The target is an ML domain-containing protein from Nocardia.

Target sequence: MAAITGNAPYARADGYSTVHSIELSGHRPEVPDRCGVRYGAELTLAVEFTPATNARELRAEVTLTDTLGHTAPVPHGVPPDPAAAGVNCPMAAGERYTYRGLVRTLPANYPRLMSSIRMFREPLHQDLTWTLTDDSGAIAVRVQVPMTFEP

Starting binder sequence: GKDSLKALKKLFKDVKEIAKEQSDNPDEEGMKELMLIFQIFRGLFLKHLPKDRRREYNDAFDAVSKEMDEYKKKGDFEKLVKAFLEFLDKAWKR

Backbone model:
């Protein structure tokens, strides 16, 4: 199995595509096994992959999963049509694609919550999951990033 | 501690105001907003409770989370917002 390159070795990938590289920007380097950010930070995510299956349509989504296993979607986390990030449909098996886009990690009302969140001193650990799902409901590619959100 | 309680009360008030605004025009994006806010609130709230109170509140969070997940699956955004607001009112009175 070929190694996934890039600057996020702690990220995991699955789905029916071969993932070649994962790049994240905006993280702090102090913890080697997770992506550390301040609350409200935006990330740039670049994923290079080759699908094993054709797909007529793809839909992109970002979710956060807490340490208790609860998952919530991130509103406006990414545009649902991955064409905005360079992955145009129809997607052809065997062709190499690069998804490159901004990923939002917090709710739109985060500024209204910032003063109350800052009164707490402990970080939150959550897993960020970016997923491309095809028109059959199958996962073309999924990238999971362990995150630490600091106030 | 007293500072932790003050922080929780402020967070609770801010979350409730946001939820009330979403209840006026419940839609899919507002639902996503509230679910993520609920997850953040849950994480902060449980960490700052005395250990002997955590089980009671964790059970309450689990119950409302299941209810909200069912409304999410059905696409019933109005009921999801209502369940969230009702939970906040109960938690506030404690």
């Amino acid at each position: 199995m070929a190694a996934i390159t890039g600057n996020a070795p702690y990220a995991r990938a699955d789905g029916y595509s071969t993932v070649h590289s994962i790049e994240l920007s905006g993280h702090r380097p102090e913890v080697p096994d997770r992506c550390g950010v301040r609350y409200g930070a935006e990330l740039t995510l670049a994923v290079e992959f080759t699908p094993a299956t054709n797909a007529r349509e793809l839909r992109a989504e970002v979710t956060l999963t807490d340490t208790l296993g609860h998952t919530a979607p991130v509103p406006h986390g990414v545009p649902p049509d991955p064409a905005a990030a360079g992955v145009n449909c129809p997607m052809a098996a065997g062709e190499r694609y690069t998804y490159r886009g901004l990923v939002r990690t917090l709710p739109a009302n985060y500024p209204r919550l910032m003063s109350s969140i800052r009164m707490f001193r402990e970080p939150l650990h959550q897993d960020l999951t970016w997923t491309l799902t095809d028109d059959s409901g199958a996962i073309a590619v999924r990238v999971q990033v362990p995150m630490t959100f600091e106030p | 501690g007293k500072d932790s309680l003050k922080a929780l009360k402020k967070l609770f008030k801010d979350v409730k105001e946001i939820a009330k605004e979403q209840s006026d025009n419940p839609d899919e994006e507002g639902m996503k907003e509230l679910m993520l806010i609920f997850q953040i609130f849950r994480g902060l709230f449980l960490k700052h409770l005395p250990k002997d109170r955590r089980r009671e509140y964790n059970d309450a969070f689990d119950a409302v989370s299941k209810e909200m997940d069912e409304y999410k699956k059905k696409g019933d955004f109005e009921k999801l917002v209502k369940a969230f607001l009702e939970f906040l009112d109960k938690a506030w009175k404690r």

All structures and binding outcomes described here are computed predictions, and none comes from a measurement.

The first trial makes the mutation M35->S in the binder's second helix, where the methionine only grazes target A72. The change is computed to be neutral, and the starting design remains the parent sequence. Serine makes the same marginal contact, which suggests that the long side chain contributes little here.

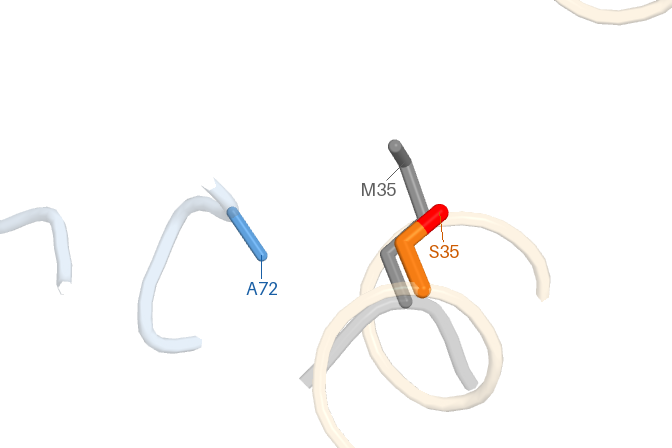
M35->S beside target A72, with the old side chain in gray, the new one in orange and target residues in blue, as in all the close-ups. Dashes in these pictures mark polar contacts in a single prediction; the text counts only contacts that most of the models share.

The second trial introduces Q39->M, one turn further along. The glutamine hydrogen-bonds to target Q126 and the backbone of L64 and A72, and lies against D66 and H70. This mutation is expected to help, and it enters the parent sequence. Methionine gives up the hydrogen bonds but fits against target L64, D66, H70, T71 and A72, while binder K47 trades a backbone hydrogen bond for a salt bridge to target E122. A long, flexible, nonpolar chain probably fills this strand surface better than an amide, and costs less to strip of water.

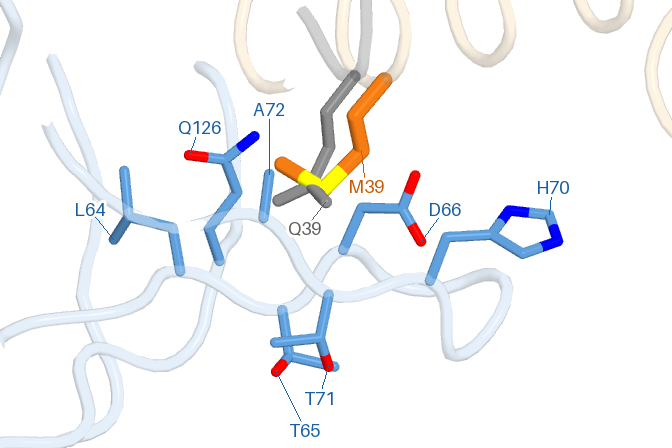
Q39->M among target L64, D66, H70, T71, A72 and Q126.

In the third trial, L36->Q replaces a leucine nestled among target L64, A72, V74 and P107. The substitution is computed to be unfavorable and is dropped. Glutamine touches target V74, L106 and P107 and hydrogen-bonds to the backbone of T105, but leaves L64 and A72. That bond apparently does not repay putting a polar group in a hydrophobic hollow.

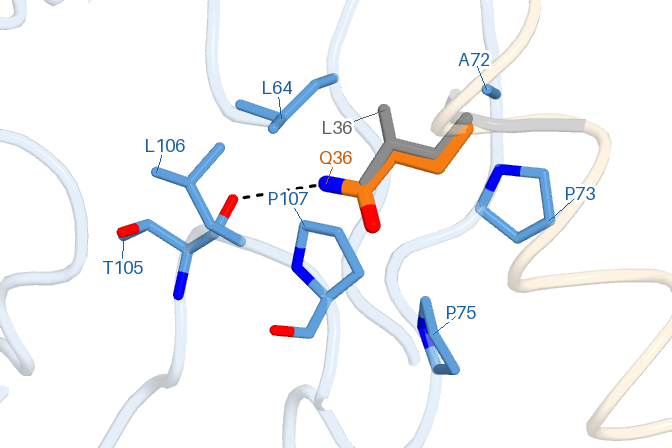
L36->Q with target L64, A72, T105, L106 and P107 nearby.

The fourth trial combines D3->P, L11->A and L36->D. Binder D3 has no lasting target contact, L11 in the first helix rests on target S116 and F120, and L36 occupies the hollow just described. Together they are expected to hurt severely, and the parent sequence is kept. The variant cannot be placed on the target with confidence, so its contacts are unknown. Burying a charge at position 36 is a plausible cause, although the shortened side chain at 11 or the proline may contribute.

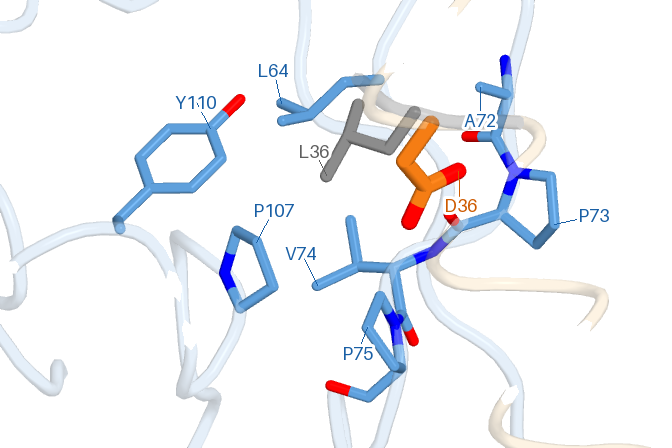
L36->D near target L64, A72, V74 and P107, with the variant laid onto the earlier design's pose.

The fifth trial tests A7->F, K10->R and R42->H. Binder A7 faces target M119 and F120, K10 hydrogen-bonds to S115 and S116 and touches M119, and R42 hydrogen-bonds to H70. The set is computed to be unfavorable and is not retained. Phenylalanine keeps the alanine's partners, but R10 and H42 only brush the target. The lost hydrogen bonds may outweigh new contacts from binder F61 and D62 to target H70.

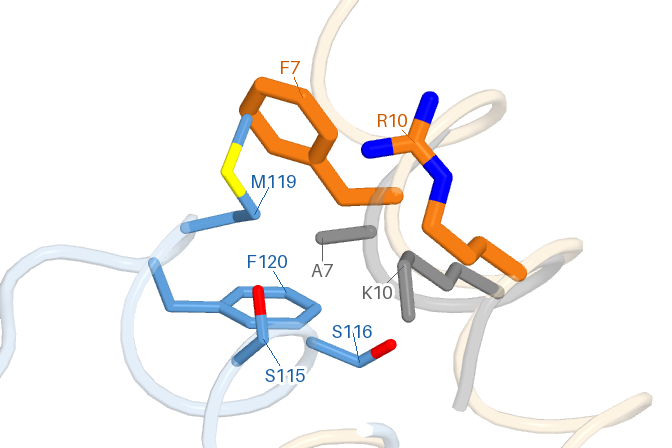
A7->F and K10->R opposite target S115, S116, M119 and F120.

The sixth trial pairs A7->M with I18->V, both in the first helix. The alanine touches target M119 and F120, and the isoleucine touches N109, R112 and L113. The computed effect is favorable, and both mutations join the parent sequence. M7 keeps the same partners, while V18 settles against target Y110 and L113. Binder D14 gains contact with target R112 and L113, and Q22 hydrogen-bonds to Y110, although the salt bridge from binder E21 to target R112 disappears. The helix seems to seat itself differently, but neither mutation can be credited alone.

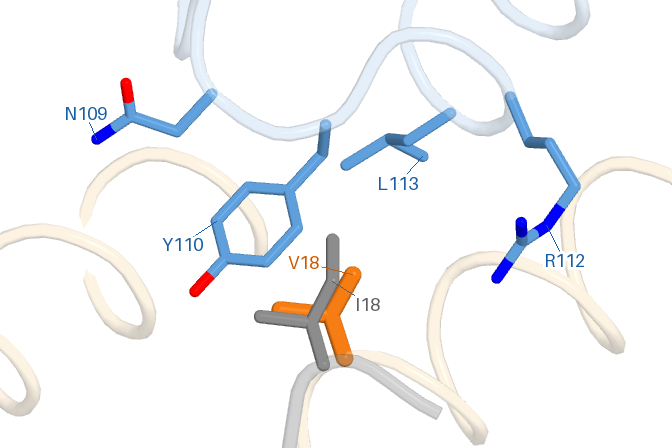
I18->V beside target N109, Y110, R112 and L113.

The seventh trial makes M39->V, H48->Y and A63->K. Binder M39 spans the target strands around L64 and A72, H48 leans on target F120, and A63 in the third helix has no stable contact. This combination is expected to hurt greatly and is discarded. Valine keeps target D66, H70 and A72 but loses L64 and T71, tyrosine adds a hydrogen bond to the backbone of target E122, and K63 stays clear of the target. The short, branched valine probably underfills the space that methionine occupies.

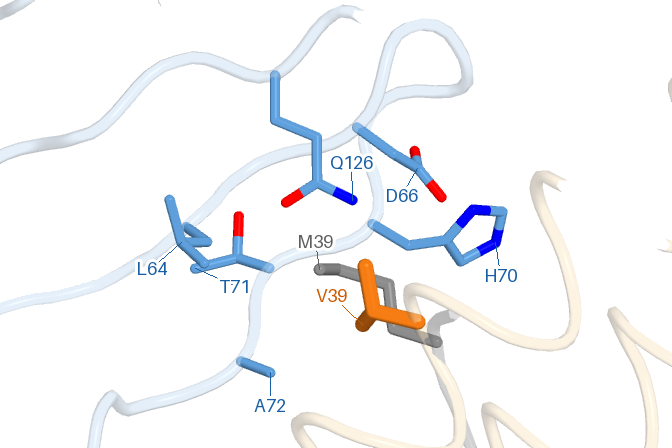
M39->V facing target L64, D66, H70, T71, A72 and Q126.

The eighth trial takes M39->V and H48->Y with K32->Q, at a lysine lying along target P73 and P75. The other two positions begin as before. The result is computed to be strongly unfavorable, leaving the parent sequence unchanged. Q32 keeps both prolines, Y48 hydrogen-bonds to target E122 and the backbone of F120, and V39 retains only A72. As in the previous trial, binder L36 loses target A72. The shared pair is the likely cause, and the contacts point toward valine, though it is never tested apart from the tyrosine.

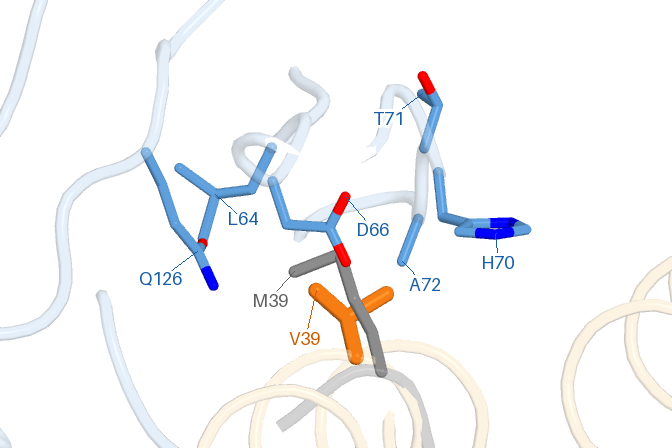
M39->V in this variant, with target L64, D66, H70, T71, A72 and Q126.

The ninth trial brings L11->R, E29->P and E33->D. Binder L11 contacts target F120, E29 hydrogen-bonds to the side chain and backbone of H76, and E33 touches P75 and hydrogen-bonds to Y110. These mutations are expected to hurt considerably, and none is kept. R11 hydrogen-bonds to target S116 and still meets F120, while binder K10 loses its hold on S116 and M119. P29 makes no steady contact, and D33 shifts to target H76, P107 and Y110. Losing the glutamate's grip on H76 and placing a charge beside F120 could both be costly.

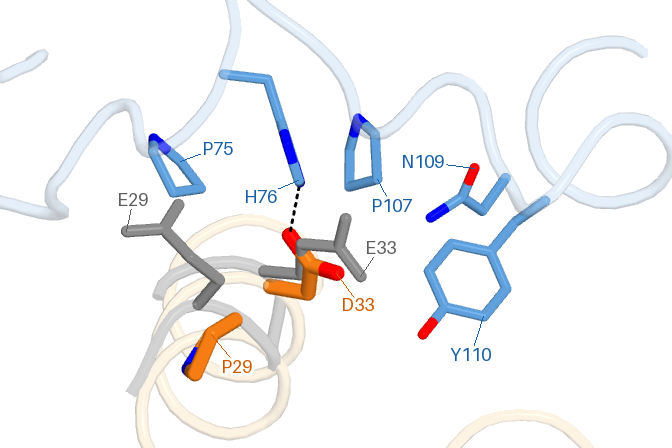
E33->D and E29->P near target P75, H76, P107 and Y110.

In the tenth trial, the mutations are M7->V, L11->M and M35->Y. Binder M7 covers target M119 and F120, L11 adjoins F120, and M35 touches P73. The computed outcome is highly unfavorable, so the parent sequence stands. V7 keeps its partners, M11 spreads over target L113, S116, I117 and F120, and Y35 only skims A72 and P73. Binder V18 loses target L113, possibly because M11 crowds the first helix, but the contacts do not clearly explain so large a penalty.

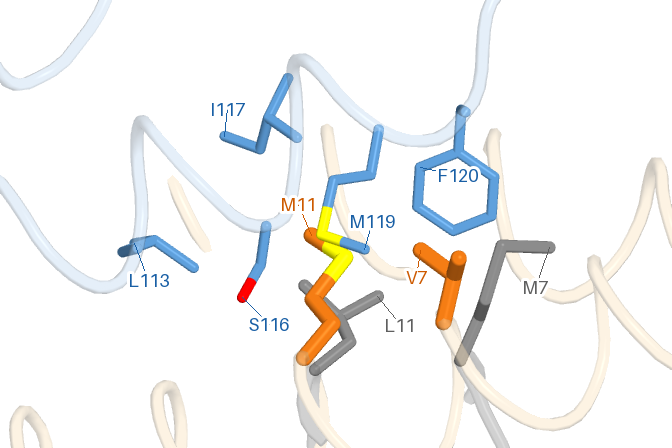
L11->M and M7->V against target L113, S116, I117, M119 and F120.

The eleventh trial combines E28->R, at a position without steady contact, and L44->Y, at a leucine set against target I117, F120 and L124. The pair is expected to hurt and is set aside. R28 also stays off the target. Y44 keeps the leucine's partners and hydrogen-bonds to target Y39 and the backbone of E122, but binder I37 loses target P107 and binder M39 loses T71. The larger ring may nudge the second helix out of its close fit.

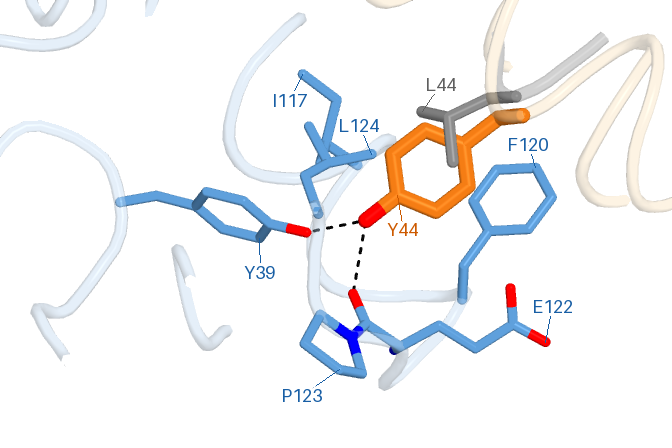
L44->Y among target Y39, I117, F120, E122 and L124.

The twelfth trial applies V18->L, E33->R and L44->I. Binder V18 touches target Y110 and L113, E33 meets P75 and Y110, and L44 contacts I117, F120 and L124. The variant is computed to be markedly unfavorable and goes no further. L18 and R33 keep their predecessors' partners, whereas I44 no longer reaches target L124. Binder D14 and I37 also lose contacts. Position 44 may need leucine's particular shape, although the charge reversal at 33 and the added bulk at 18 are also candidates.

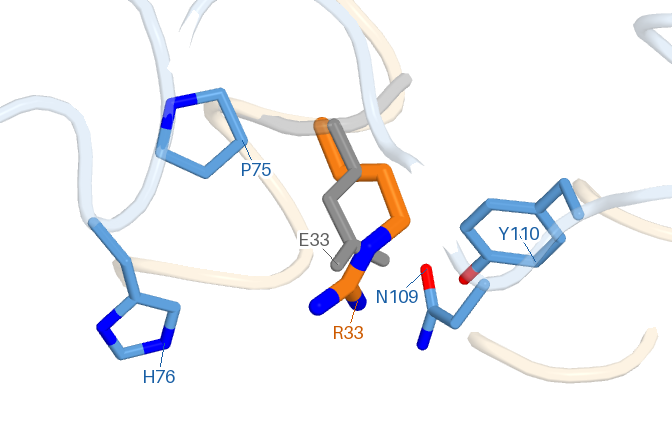
E33->R beside target P75, H76, N109 and Y110.

The thirteenth trial introduces E33->Y, G43->Y and H48->F. The glutamate touches target P75 and hydrogen-bonds to Y110, the glycine has no steady contact, and the histidine rests on F120. The three are expected to help and are carried into the parent sequence. Y33 lies against target P75, H76 and P107 and hydrogen-bonds to H76. Y43 reaches target L68, E122 and L124, hydrogen-bonding to E122, and F48 covers F120 and E122. The rings probably bury more surface at both ends of the helix, and replacing glycine may steady it, but their separate shares are unknown.

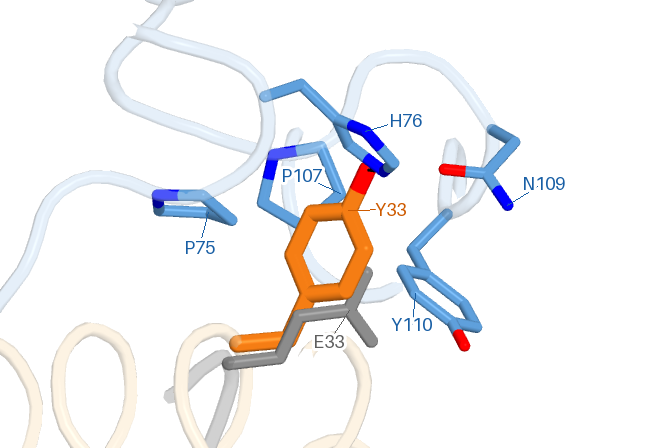
E33->Y with target P75, H76, P107, N109 and Y110.

The fourteenth trial tests M35->Y and I40->W. Binder M35 touches target P73, and I40 sits among L106, I117 and L124. This pair is computed to be unfavorable and is not adopted. Y35 keeps P73, while W40 retains the isoleucine's partners, extends to target Y39 and F149, and hydrogen-bonds to Q126. Binder F48 loses target E122. Tryptophan may be too bulky despite its added contacts, though Y35 appears in the tenth trial too and could share responsibility.

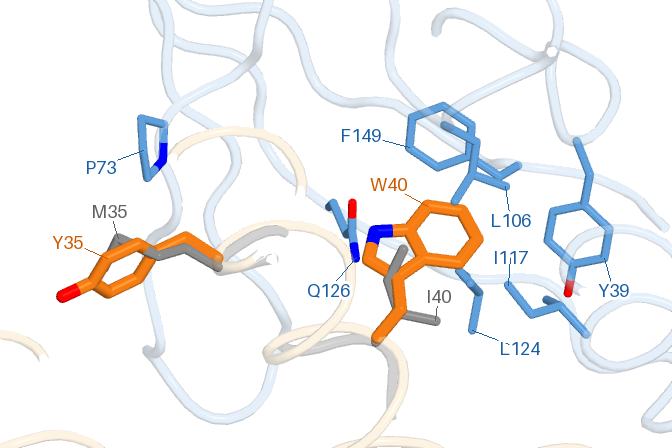
I40->W and M35->Y near target Y39, P73, L106, I117, L124, Q126 and F149.

The fifteenth trial pairs L8->I, at a leucine touching target F120, with D69->K, at a third-helix position lacking steady contact. The changes are expected to hurt, and the parent sequence is retained. I8 still meets F120 and K69 stays off the target, yet binder E29 and Y33 lose hydrogen bonds to the side chain of target H76. The local contacts offer no clear explanation.

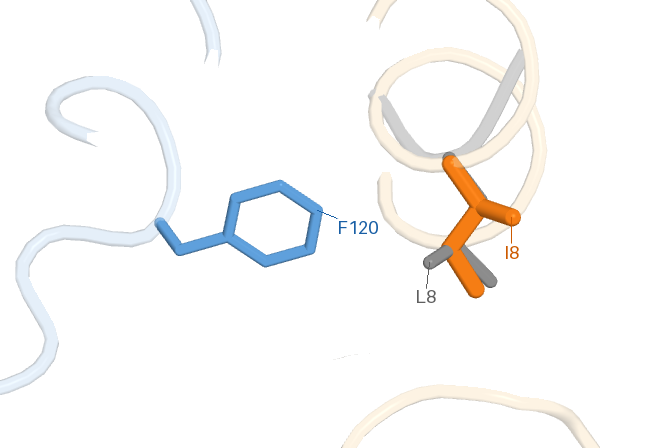
L8->I next to target F120.

The sixteenth trial makes K47->M and F48->L. The lysine forms a salt bridge with target E122, and the phenylalanine contacts F120 and E122. The computed effect is unfavorable, and both are discarded. M47 has no steady partner, and L48 keeps only F120. Giving up both the charge pairing and the ring's contact with E122 probably loosens this end of the helix.

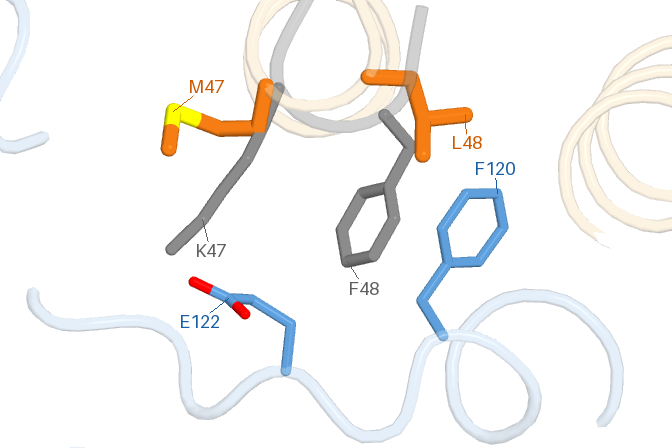
F48->L and K47->M opposite target F120 and E122.

The seventeenth trial combines L11->G and L36->M. In the current parent sequence, L11 touches target F120, and L36 touches A72, P75 and T105. This variant is expected to hurt and is not kept. Glycine just brushes target S116, and methionine shifts to L64 and V74. Binder F41 gains target L113 and I117, while binder L44 loses I117. Glycine likely leaves a gap and weakens the first helix, so the penalty cannot be assigned to M36 alone.

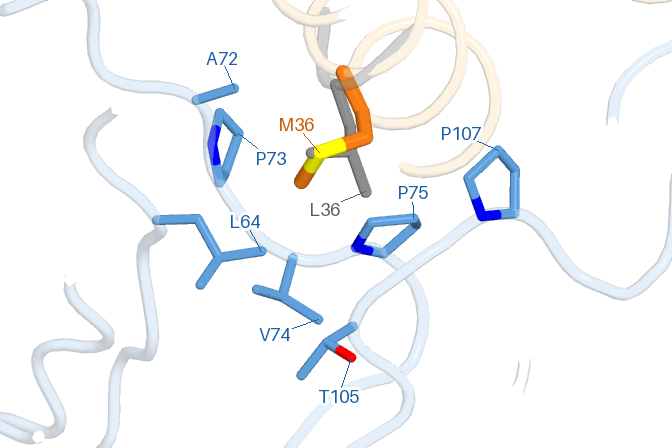
L36->M among target L64, A72, V74, P75 and T105.

The eighteenth trial makes E29->D, Y43->L and F48->H. Binder E29 hydrogen-bonds to target H76, Y43 contacts L68 and L124 and hydrogen-bonds to E122, and F48 meets F120 and E122. The set is computed to be unfavorable, and the parent sequence stays. D29 only grazes target P75 and H76, L43 keeps just L68, and H48 just F120. Each replacement is smaller and seems to fall short of its predecessor's partners.

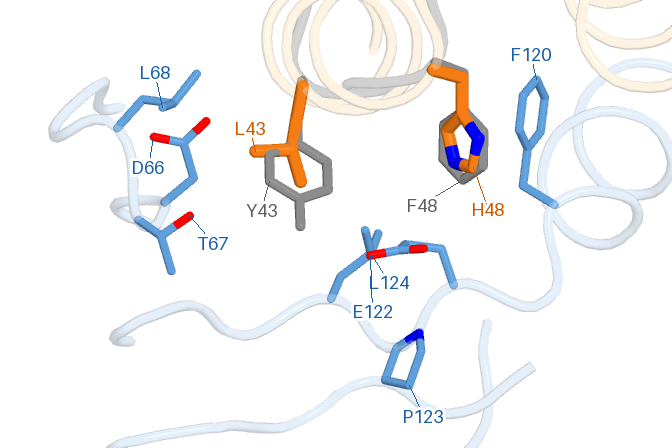
Y43->L and F48->H near target L68, F120, E122 and L124.

The best design is the one from the thirteenth trial, carrying A7->M, I18->V, E33->Y, Q39->M, G43->Y and H48->F. Its interface is modelled with confidence, and it is predicted to bind far better than the starting design.

Final binder sequence: GKDSLKMLKKLFKDVKEVAKEQSDNPDEEGMKYLMLIFMIFRYLFLKFLPKDRRREYNDAFDAVSKEMDEYKKKGDFEKLVKAFLEFLDKAWKR

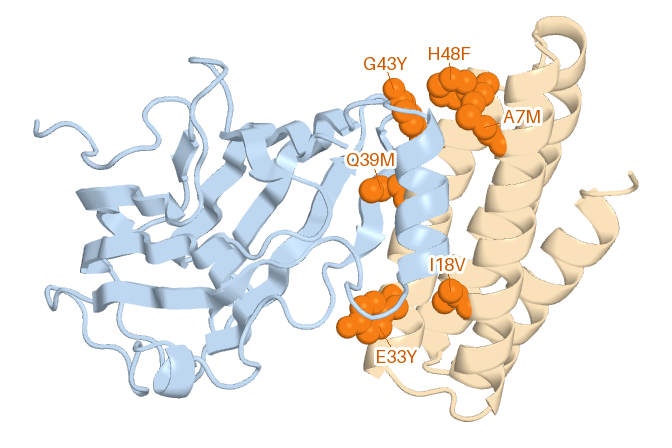
The whole final complex, with the target in pale blue, the binder in pale orange and the side chains that differ from the start as orange spheres.

Against this target, the predictions favor a well-fitted nonpolar core on the binder's second helix. The clearest evidence comes from single mutations: methionine is preferred to glutamine at 39, over the target strands bearing L64 and A72, and leucine to glutamine at 36. Combined mutations further suggest keeping I40 and L44 against target I117 and L124. On the first helix, the favored design sets M7, L8 and L11 around target F120, and V18 against Y110 and L113.

Around this core, the predictions favor aromatic residues at binder positions 33, 43 and 48, a benefit seen only as a group. They also favor polar side chains long enough to reach their partners: binder E29 to target H76, K47 to E122, K10 to S116 and R42 to H70. Position 35 tolerates serine. The changes to avoid, mostly inferred from combinations, are polar or charged groups at 36, valine at 39, large rings at 40 or 44, and replacement of L11. Extra hydrogen bonds or contacts do not by themselves improve predicted binding, particularly when the fit elsewhere suffers.